The target is a cupin domain-containing protein.

Target sequence: MPEITAIDDLTETPHAEVFTQREPRAVRLELDAGDEVPPHTHPGANVVLHLLDGRLDLSLDGETYELAPGDVARFSGEREISPQAVEASTALVVFAPAE

Starting minibinder: SNYTEEEVEEKANKVVNEVKKEYREGKMSAKKLARKVIMIFEGIEFYREDMSDDEVYYYEYQIEQLEKFLEEIKEENQ

Modelled complex:
Amino acid sequence: MPEITAIDDLTETPHAEVFTQREPRAVRLELDAGDEVPPHTHPGANVVLHLLDGRLDLSLDGETYELAPGDVARFSGEREISPQAVEASTALVVFAPAE
Amino acid sequence: SNYTEEEVEEKANKVVNEVKKEYREGKMSAKKLARKVIMIFEGIEFYREDMSDDEVYYYEYQIEQLEKFLEEIKEENQ
């Protein structure tokens, strides 16, 4: 049976596990305006980030990319990521094993 | 690990000192500083199993130093 999660029903912030199963791992990122997740990596993974609402500056190895709602970014988890919310933002982050 | 505690602390202190500087220059409030500490702590707790011991220590050291700084601010402001 599939796991089906209503993203809006999750209560944990800034990070919430979307599913109990960790393959694929999915995380809801919920940030207040001005919040910054400190630079970090996800070794061994590729990352897909879908901005659902708000406005996010995504730093990858110190280089910043602006995201608007509906944008999807894909990057290597070996890069140092730091999301910064320009506005209150909701994103879905999915991790896939890298080869 | 390939890093000593002293080497990790040196790297972390660069971040801590920049945050302290921003506070002293009026560019960061005590409330925003406290939020930054919460964000670091939550990130470690959520992603701990993906982190090396050096990465964990790097952030734990920052939390410790910034919490001390917040206490100093609180004492100054009564």

All structures here, and every verdict on whether a change helps, hurts or maintains binding, are computed rather than measured.

Trial 1 changes the binder's Arg35 to Lys and Tyr47 to Met, and the modelled interface deteriorates sharply. In the starting design, Arg35 forms salt bridges with target Asp32 and Asp35, while Tyr47 lies against target His15, Arg25, His42 and Phe95. The variant cannot be placed reliably, so its contacts are unknown. Lys keeps the charge but Met gives up the ring, which may be the greater loss.

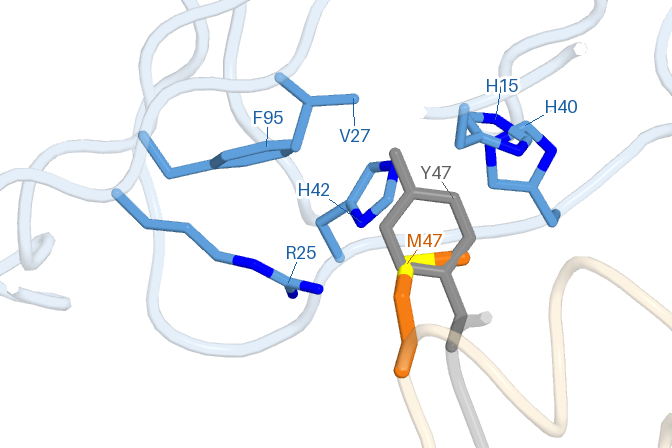
Tyr47 to Met, with the old side chain in gray, the new one in orange, and target residues including His15, Arg25, His42 and Phe95 in blue. The close-ups each come from a single predicted structure, whose polar contacts are dashed; only those that persist from model to model count as bonds in the text.

Trial 2 takes binder Glu42 to His and Asp50 to Asn. Again the modelled interface deteriorates badly, with no dependable binding mode. Glu42 had touched target Pro14 and hydrogen-bonded to His15, and Asp50 had paired with target Arg25. Neutral Asn cannot make that salt bridge, though either substitution could be responsible.

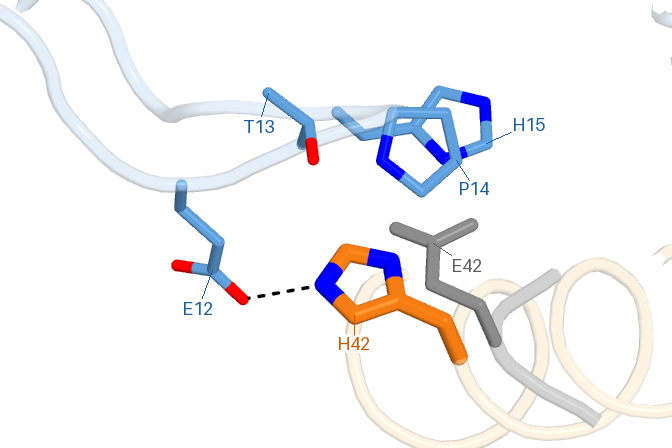
Glu42 to His, beside target Thr13, Pro14 and His15.

With binder Met39 to Phe, Phe46 to Arg and Tyr47 to Ile in trial 3, the modelled interface deteriorates greatly. Met39 had rested on target Pro14, Asp35 and Val37, and Phe46 on target His15, Ala16, Glu17 and Val27. Removing the neighboring rings at 46 and 47 plausibly costs a broad patch of packing, but the new arrangement is too uncertain to check.

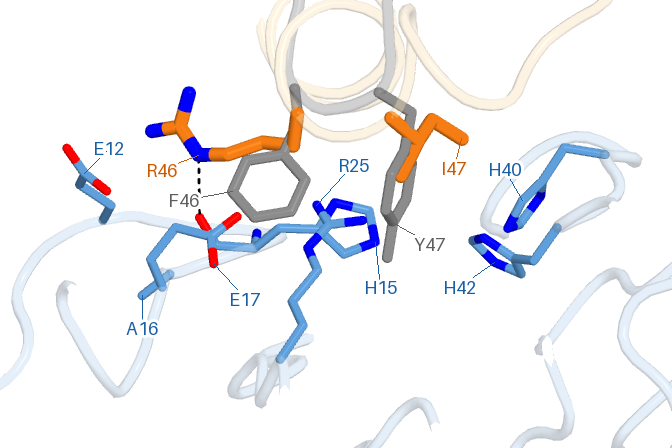
Phe46 to Arg and Tyr47 to Ile, near target His15, Ala16, Glu17 and Arg25.

Trial 4 combines binder Arg35 to Tyr, Ile40 to Trp and Glu42 to Val, and the modelled interface deteriorates severely. No clear placement emerges. The new side chains cannot reproduce the salt bridges of Arg35 or the hydrogen bonds of Glu42, and Trp may be too bulky where Ile40 met target Pro38.

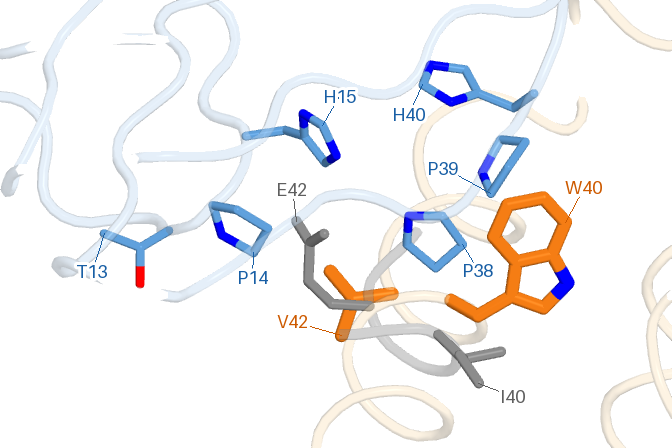
Glu42 to Val and Ile40 to Trp, with target Pro14, His15 and Pro38.

Binder Glu42 to Leu and Tyr47 to Phe, in trial 5, leave the modelled interface about level. Leu keeps the contact with target Pro14 but loses the hydrogen bonds to His15, and Phe touches the same residues as Tyr. This suggests that neither the acid at 42 nor the hydroxyl at 47 is essential. The starting design remains the running best.

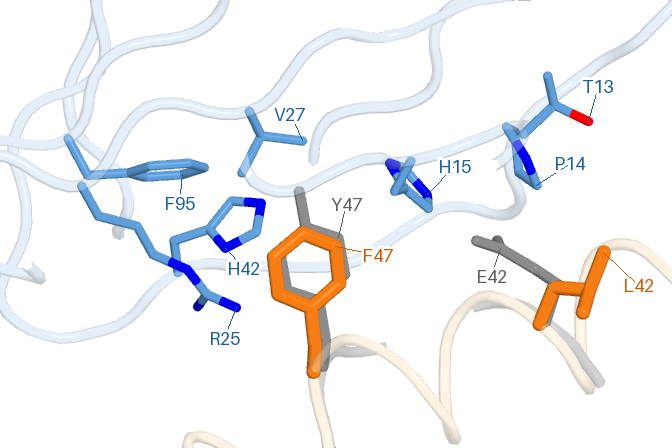
Tyr47 to Phe and Glu42 to Leu, with target Pro14, His15, Arg25 and Phe95.

In trial 6, binder Met39 to Asp, Ile40 to Met and Glu55 to Ala make the modelled interface deteriorate steeply. Glu55 had only grazed target Thr41, whereas Met39 and Ile40 covered a largely nonpolar patch. Asp at 39 would bring a negative charge close to target Asp35, a possible reason why the variant finds no convincing position.

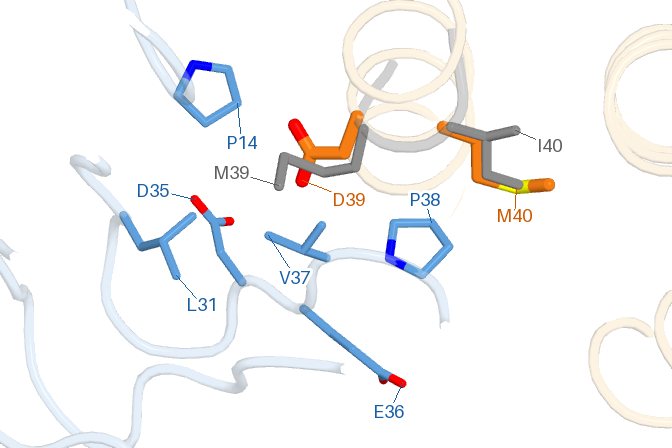
Met39 to Asp and Ile40 to Met, overlaid on the earlier design's pose near target Pro14, Asp35 and Pro38.

Trial 7 makes binder Lys32 to Ser, Met39 to Lys and Glu42 to Phe. The modelled interface deteriorates heavily, leaving no trustworthy contacts to inspect. Ser is probably too short to keep Lys32's hydrogen bond to the backbone of target Gly34, and a charge at 39 may again suit target Pro14 and Val37 poorly.

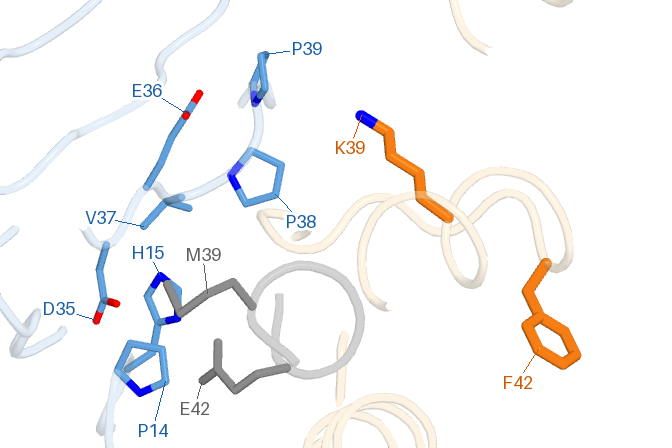
Met39 to Lys and Glu42 to Phe, overlaid on the earlier design's pose near target Pro14, His15 and Val37.

Trial 8 changes binder Glu42 to Lys and Tyr47 to Trp, and the modelled interface improves. Lys stays against target Pro14 and trades the hydrogen bonds to His15 for one to the backbone of target Thr13. Trp meets the same residues as Tyr, perhaps covering them more fully with its larger ring, while binder Met39 loses touch with target Val37. Neither substitution is tested alone, and both enter the running best.

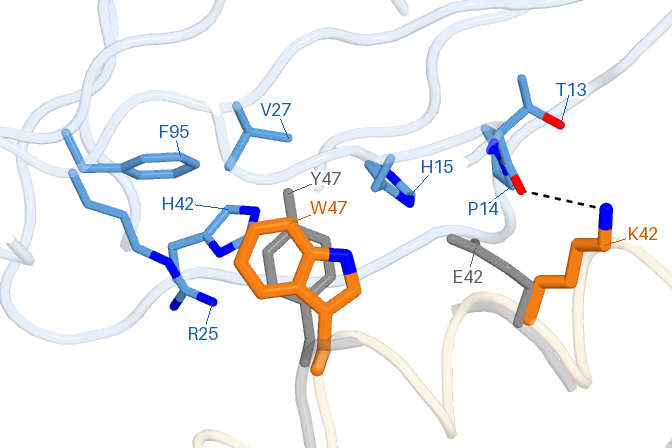
Tyr47 to Trp and Glu42 to Lys, with target Thr13, Pro14, His15, Arg25 and Phe95.

After binder Lys36 to Phe, Met39 to Ser and Asp50 to Gln in trial 9, the modelled interface deteriorates drastically. The salt bridges to target Glu36 and Arg25 both lose their charged partner, and Ser offers target Pro14 little surface. Together these losses could explain why the binder has no well-defined placement.

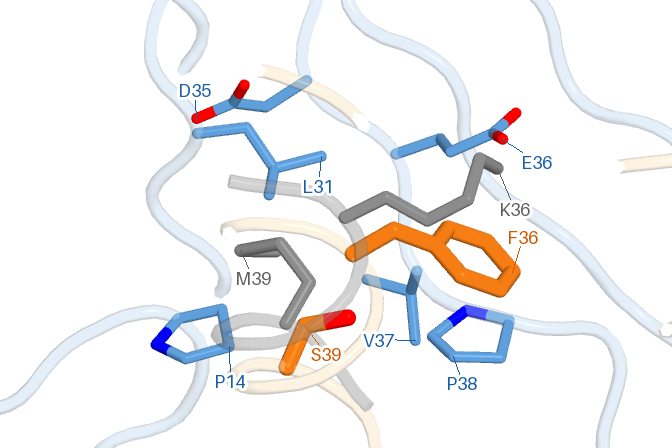
Met39 to Ser and Lys36 to Phe, near target Pro14, Asp35 and Glu36.

Trial 10 introduces binder Arg35 to Ile, Glu55 to Arg and Tyr59 to Arg. The modelled interface deteriorates by a wide margin, and the docking becomes uncertain. Ile cannot pair with the target's aspartates, and replacing Tyr59 puts its hydrogen bond to the backbone of target Pro39 at risk. The separate costs are unknown.

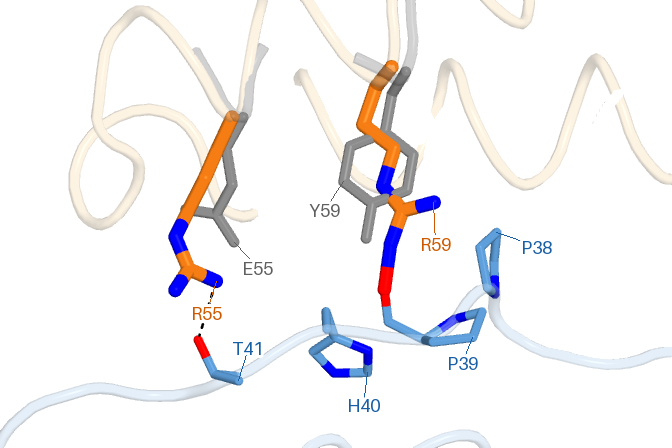
Tyr59 to Arg and Glu55 to Arg, beside target Pro39, His40 and Thr41.

Binder Lys32 to Glu and Trp47 to Glu make up trial 11, where the modelled interface deteriorates sharply. Lys32 only brushes target Gly34 in the running best, so losing the Trp ring seems the likelier cause. Glu could in principle pair with target Arg25, but no reliable structure supports that.

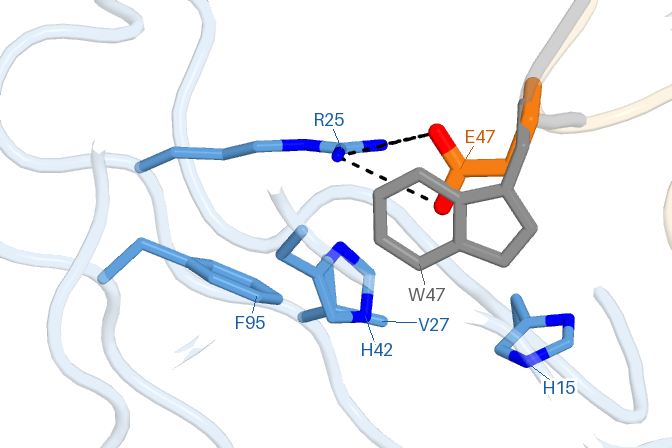
Trp47 to Glu, among target His15, Arg25, His42 and Phe95.

Trial 12 combines binder Phe41 to Lys, Gly43 to Leu and Ile73 to Val, and the modelled interface improves greatly. Gly43 had no lasting target contact, whereas Leu reaches target Pro38 and His40. Binder Phe46 also gains a contact with target Glu12, and Trp47 a hydrogen bond to target His15. Positions 41 and 73 make no stable target contact before or after. Leu plausibly fills a gap and steadies the helix better than Gly, though its share is not isolated. All three substitutions are carried forward.

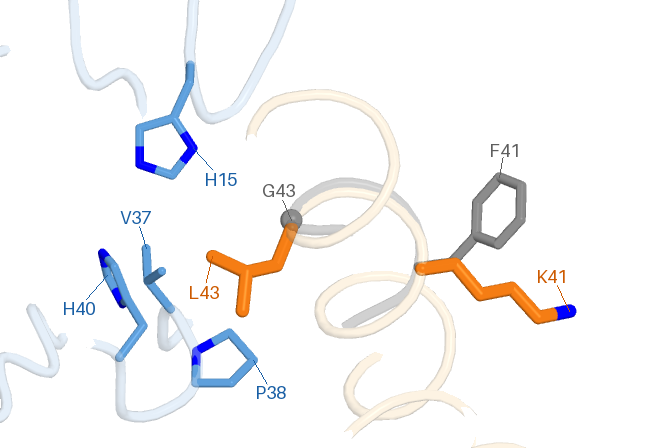
Gly43 to Leu and Phe41 to Lys, with target His15, Val37, Pro38 and His40.

In trial 13, binder Phe46 to Leu and Tyr59 to Ala cause the modelled interface to deteriorate severely. No credible pose remains. Leu is hydrophobic but may not span the surface that Phe covers across target Glu12, His15, Ala16, Glu17 and Val27, and Ala removes both the ring and the hydrogen bond at 59.

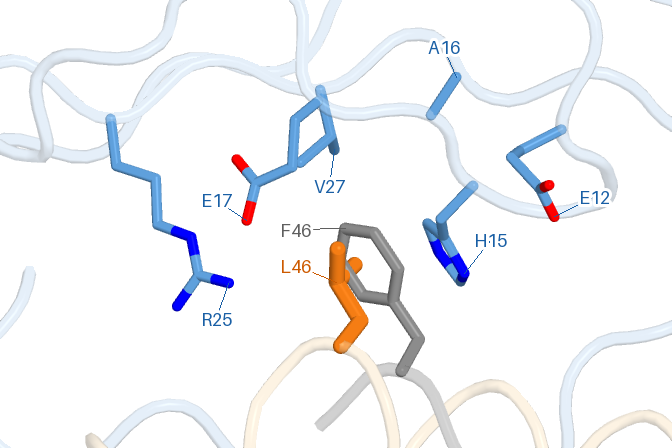
Phe46 to Leu, against target Glu12, His15, Ala16, Glu17 and Val27.

Trial 14 takes binder Lys42 to Tyr, Trp47 to Tyr and Gln78 to Asn, and the modelled interface is essentially unchanged. The hydrogen bonds to target Thr13 and His15 disappear, as do position 47's contacts with target Val27 and Phe95 and Phe46's with target Glu12. Position 78 stays off the interface. The retained packing on target Pro14, His15, Arg25 and His42 may be enough, but the substitutions are not kept.

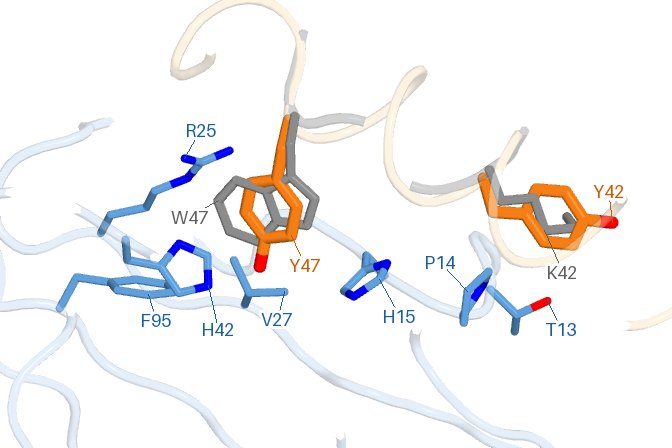
Trp47 to Tyr and Lys42 to Tyr, with target Pro14, His15, Arg25 and His42.

With binder Val19 to Ile and Glu75 to Asp in trial 15, the modelled interface holds about steady. These conservative substitutions lie in the first and third helices, and neither position engages the target consistently before or after. The running best stands.

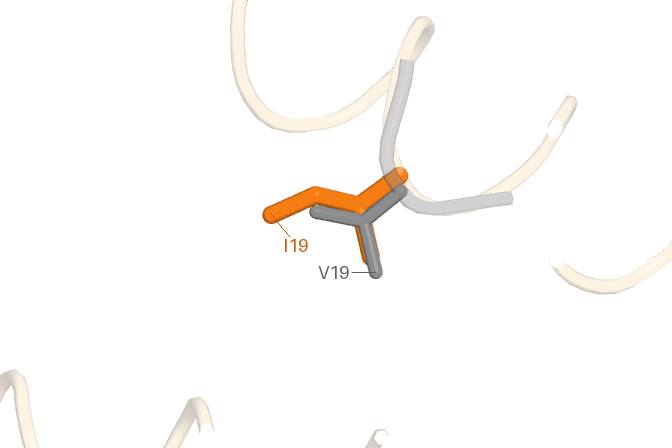
Val19 to Ile, with no target residue close enough to draw.

Trial 16 changes binder Ile40 to Leu and Leu43 to Ile, and the modelled interface deteriorates steeply. Position 40 still meets target Pro38, but 43 exchanges target His40 for Val37. Binder Met39 also loses target Asp35, and Phe46 loses target Glu12. Since Leu and Ile are isomers, shape is the likely issue: branching nearer the backbone at 43 may shift how the helix sits, although position 40 could contribute.

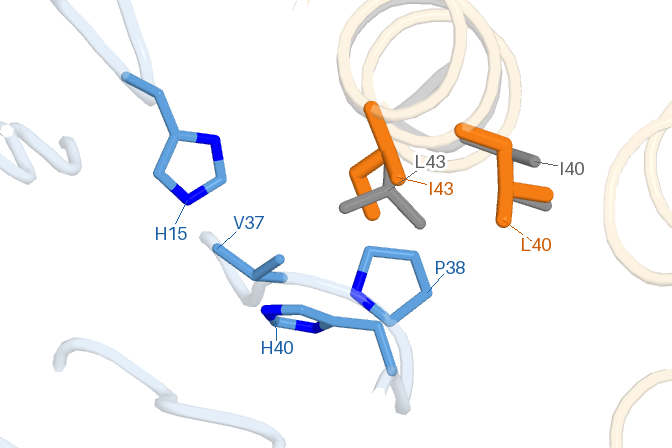
Leu43 to Ile and Ile40 to Leu, beside target Val37, Pro38 and His40.

Binder Lys42 to Arg and Tyr59 to Phe, in trial 17, leave the modelled interface much as it was. Arg still hydrogen-bonds to target Thr13 and touches Pro14. Phe loses the hydrogen bond to target Pro39 and only skims that loop, and binder Phe46 loses target Glu12. The hydroxyl at 59 therefore looks dispensable. Neither substitution is adopted.

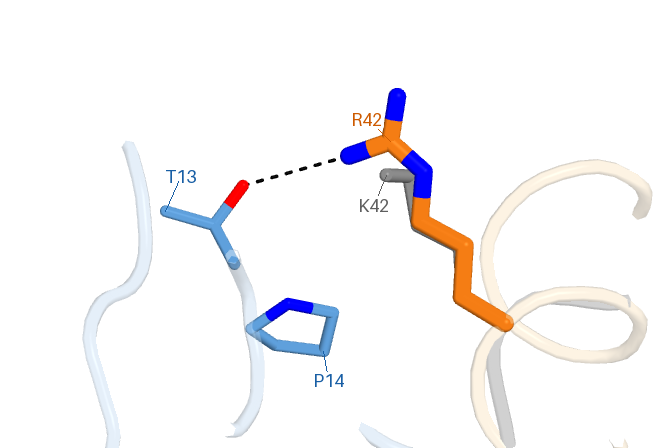
Lys42 to Arg, next to target Thr13 and Pro14.

The best design overall comes from trial 12, with a modelled interface greatly improved over the start. It carries Phe41 to Lys, Glu42 to Lys, Gly43 to Leu, Tyr47 to Trp and Ile73 to Val.

Final sequence: SNYTEEEVEEKANKVVNEVKKEYREGKMSAKKLARKVIMIKKLIEFWREDMSDDEVYYYEYQIEQLEKFLEEVKEENQ

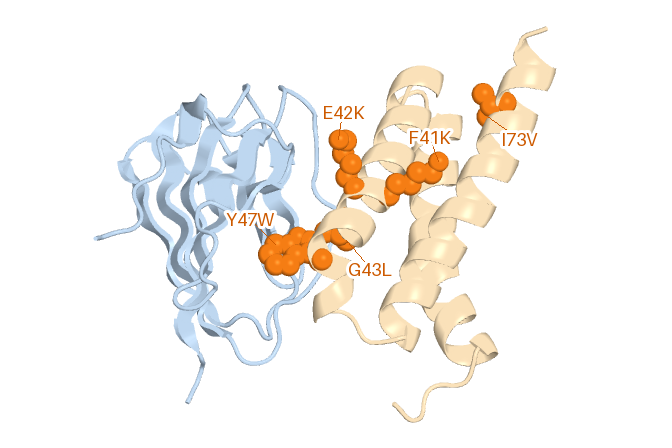
The whole final complex, with the target in pale blue, the binder in pale orange, and side chains that differ from the start as orange spheres.

The predictions favor a binder whose second helix presents a hydrophobic face: Met39 on target Pro14 and Asp35, Ile40 on Pro38, and Leu43 on Pro38 and His40. They also favor aromatic rings at binder positions 46 and 47, over the target strands bearing His15, Arg25, Val27 and Phe95. The best design uses Phe46 and Trp47, though Tyr or Phe at 47 is tolerated in the combinations tried.

Around that face, binder Arg35, Lys36, Glu49 and Asp50 pair with target Asp35, Glu36, Arg22 and Arg25, respectively. Binder position 42 accepts varied side chains that keep contact with target Pro14, and 59 accepts Tyr or Phe. Because the substitutions all came in groups, the warnings are inferences, but the predictions argue against putting a charge at 39, removing the rings at 46, 47 or 59, neutralizing the flanking salt bridges, or treating Leu and Ile as interchangeable at 40 and 43.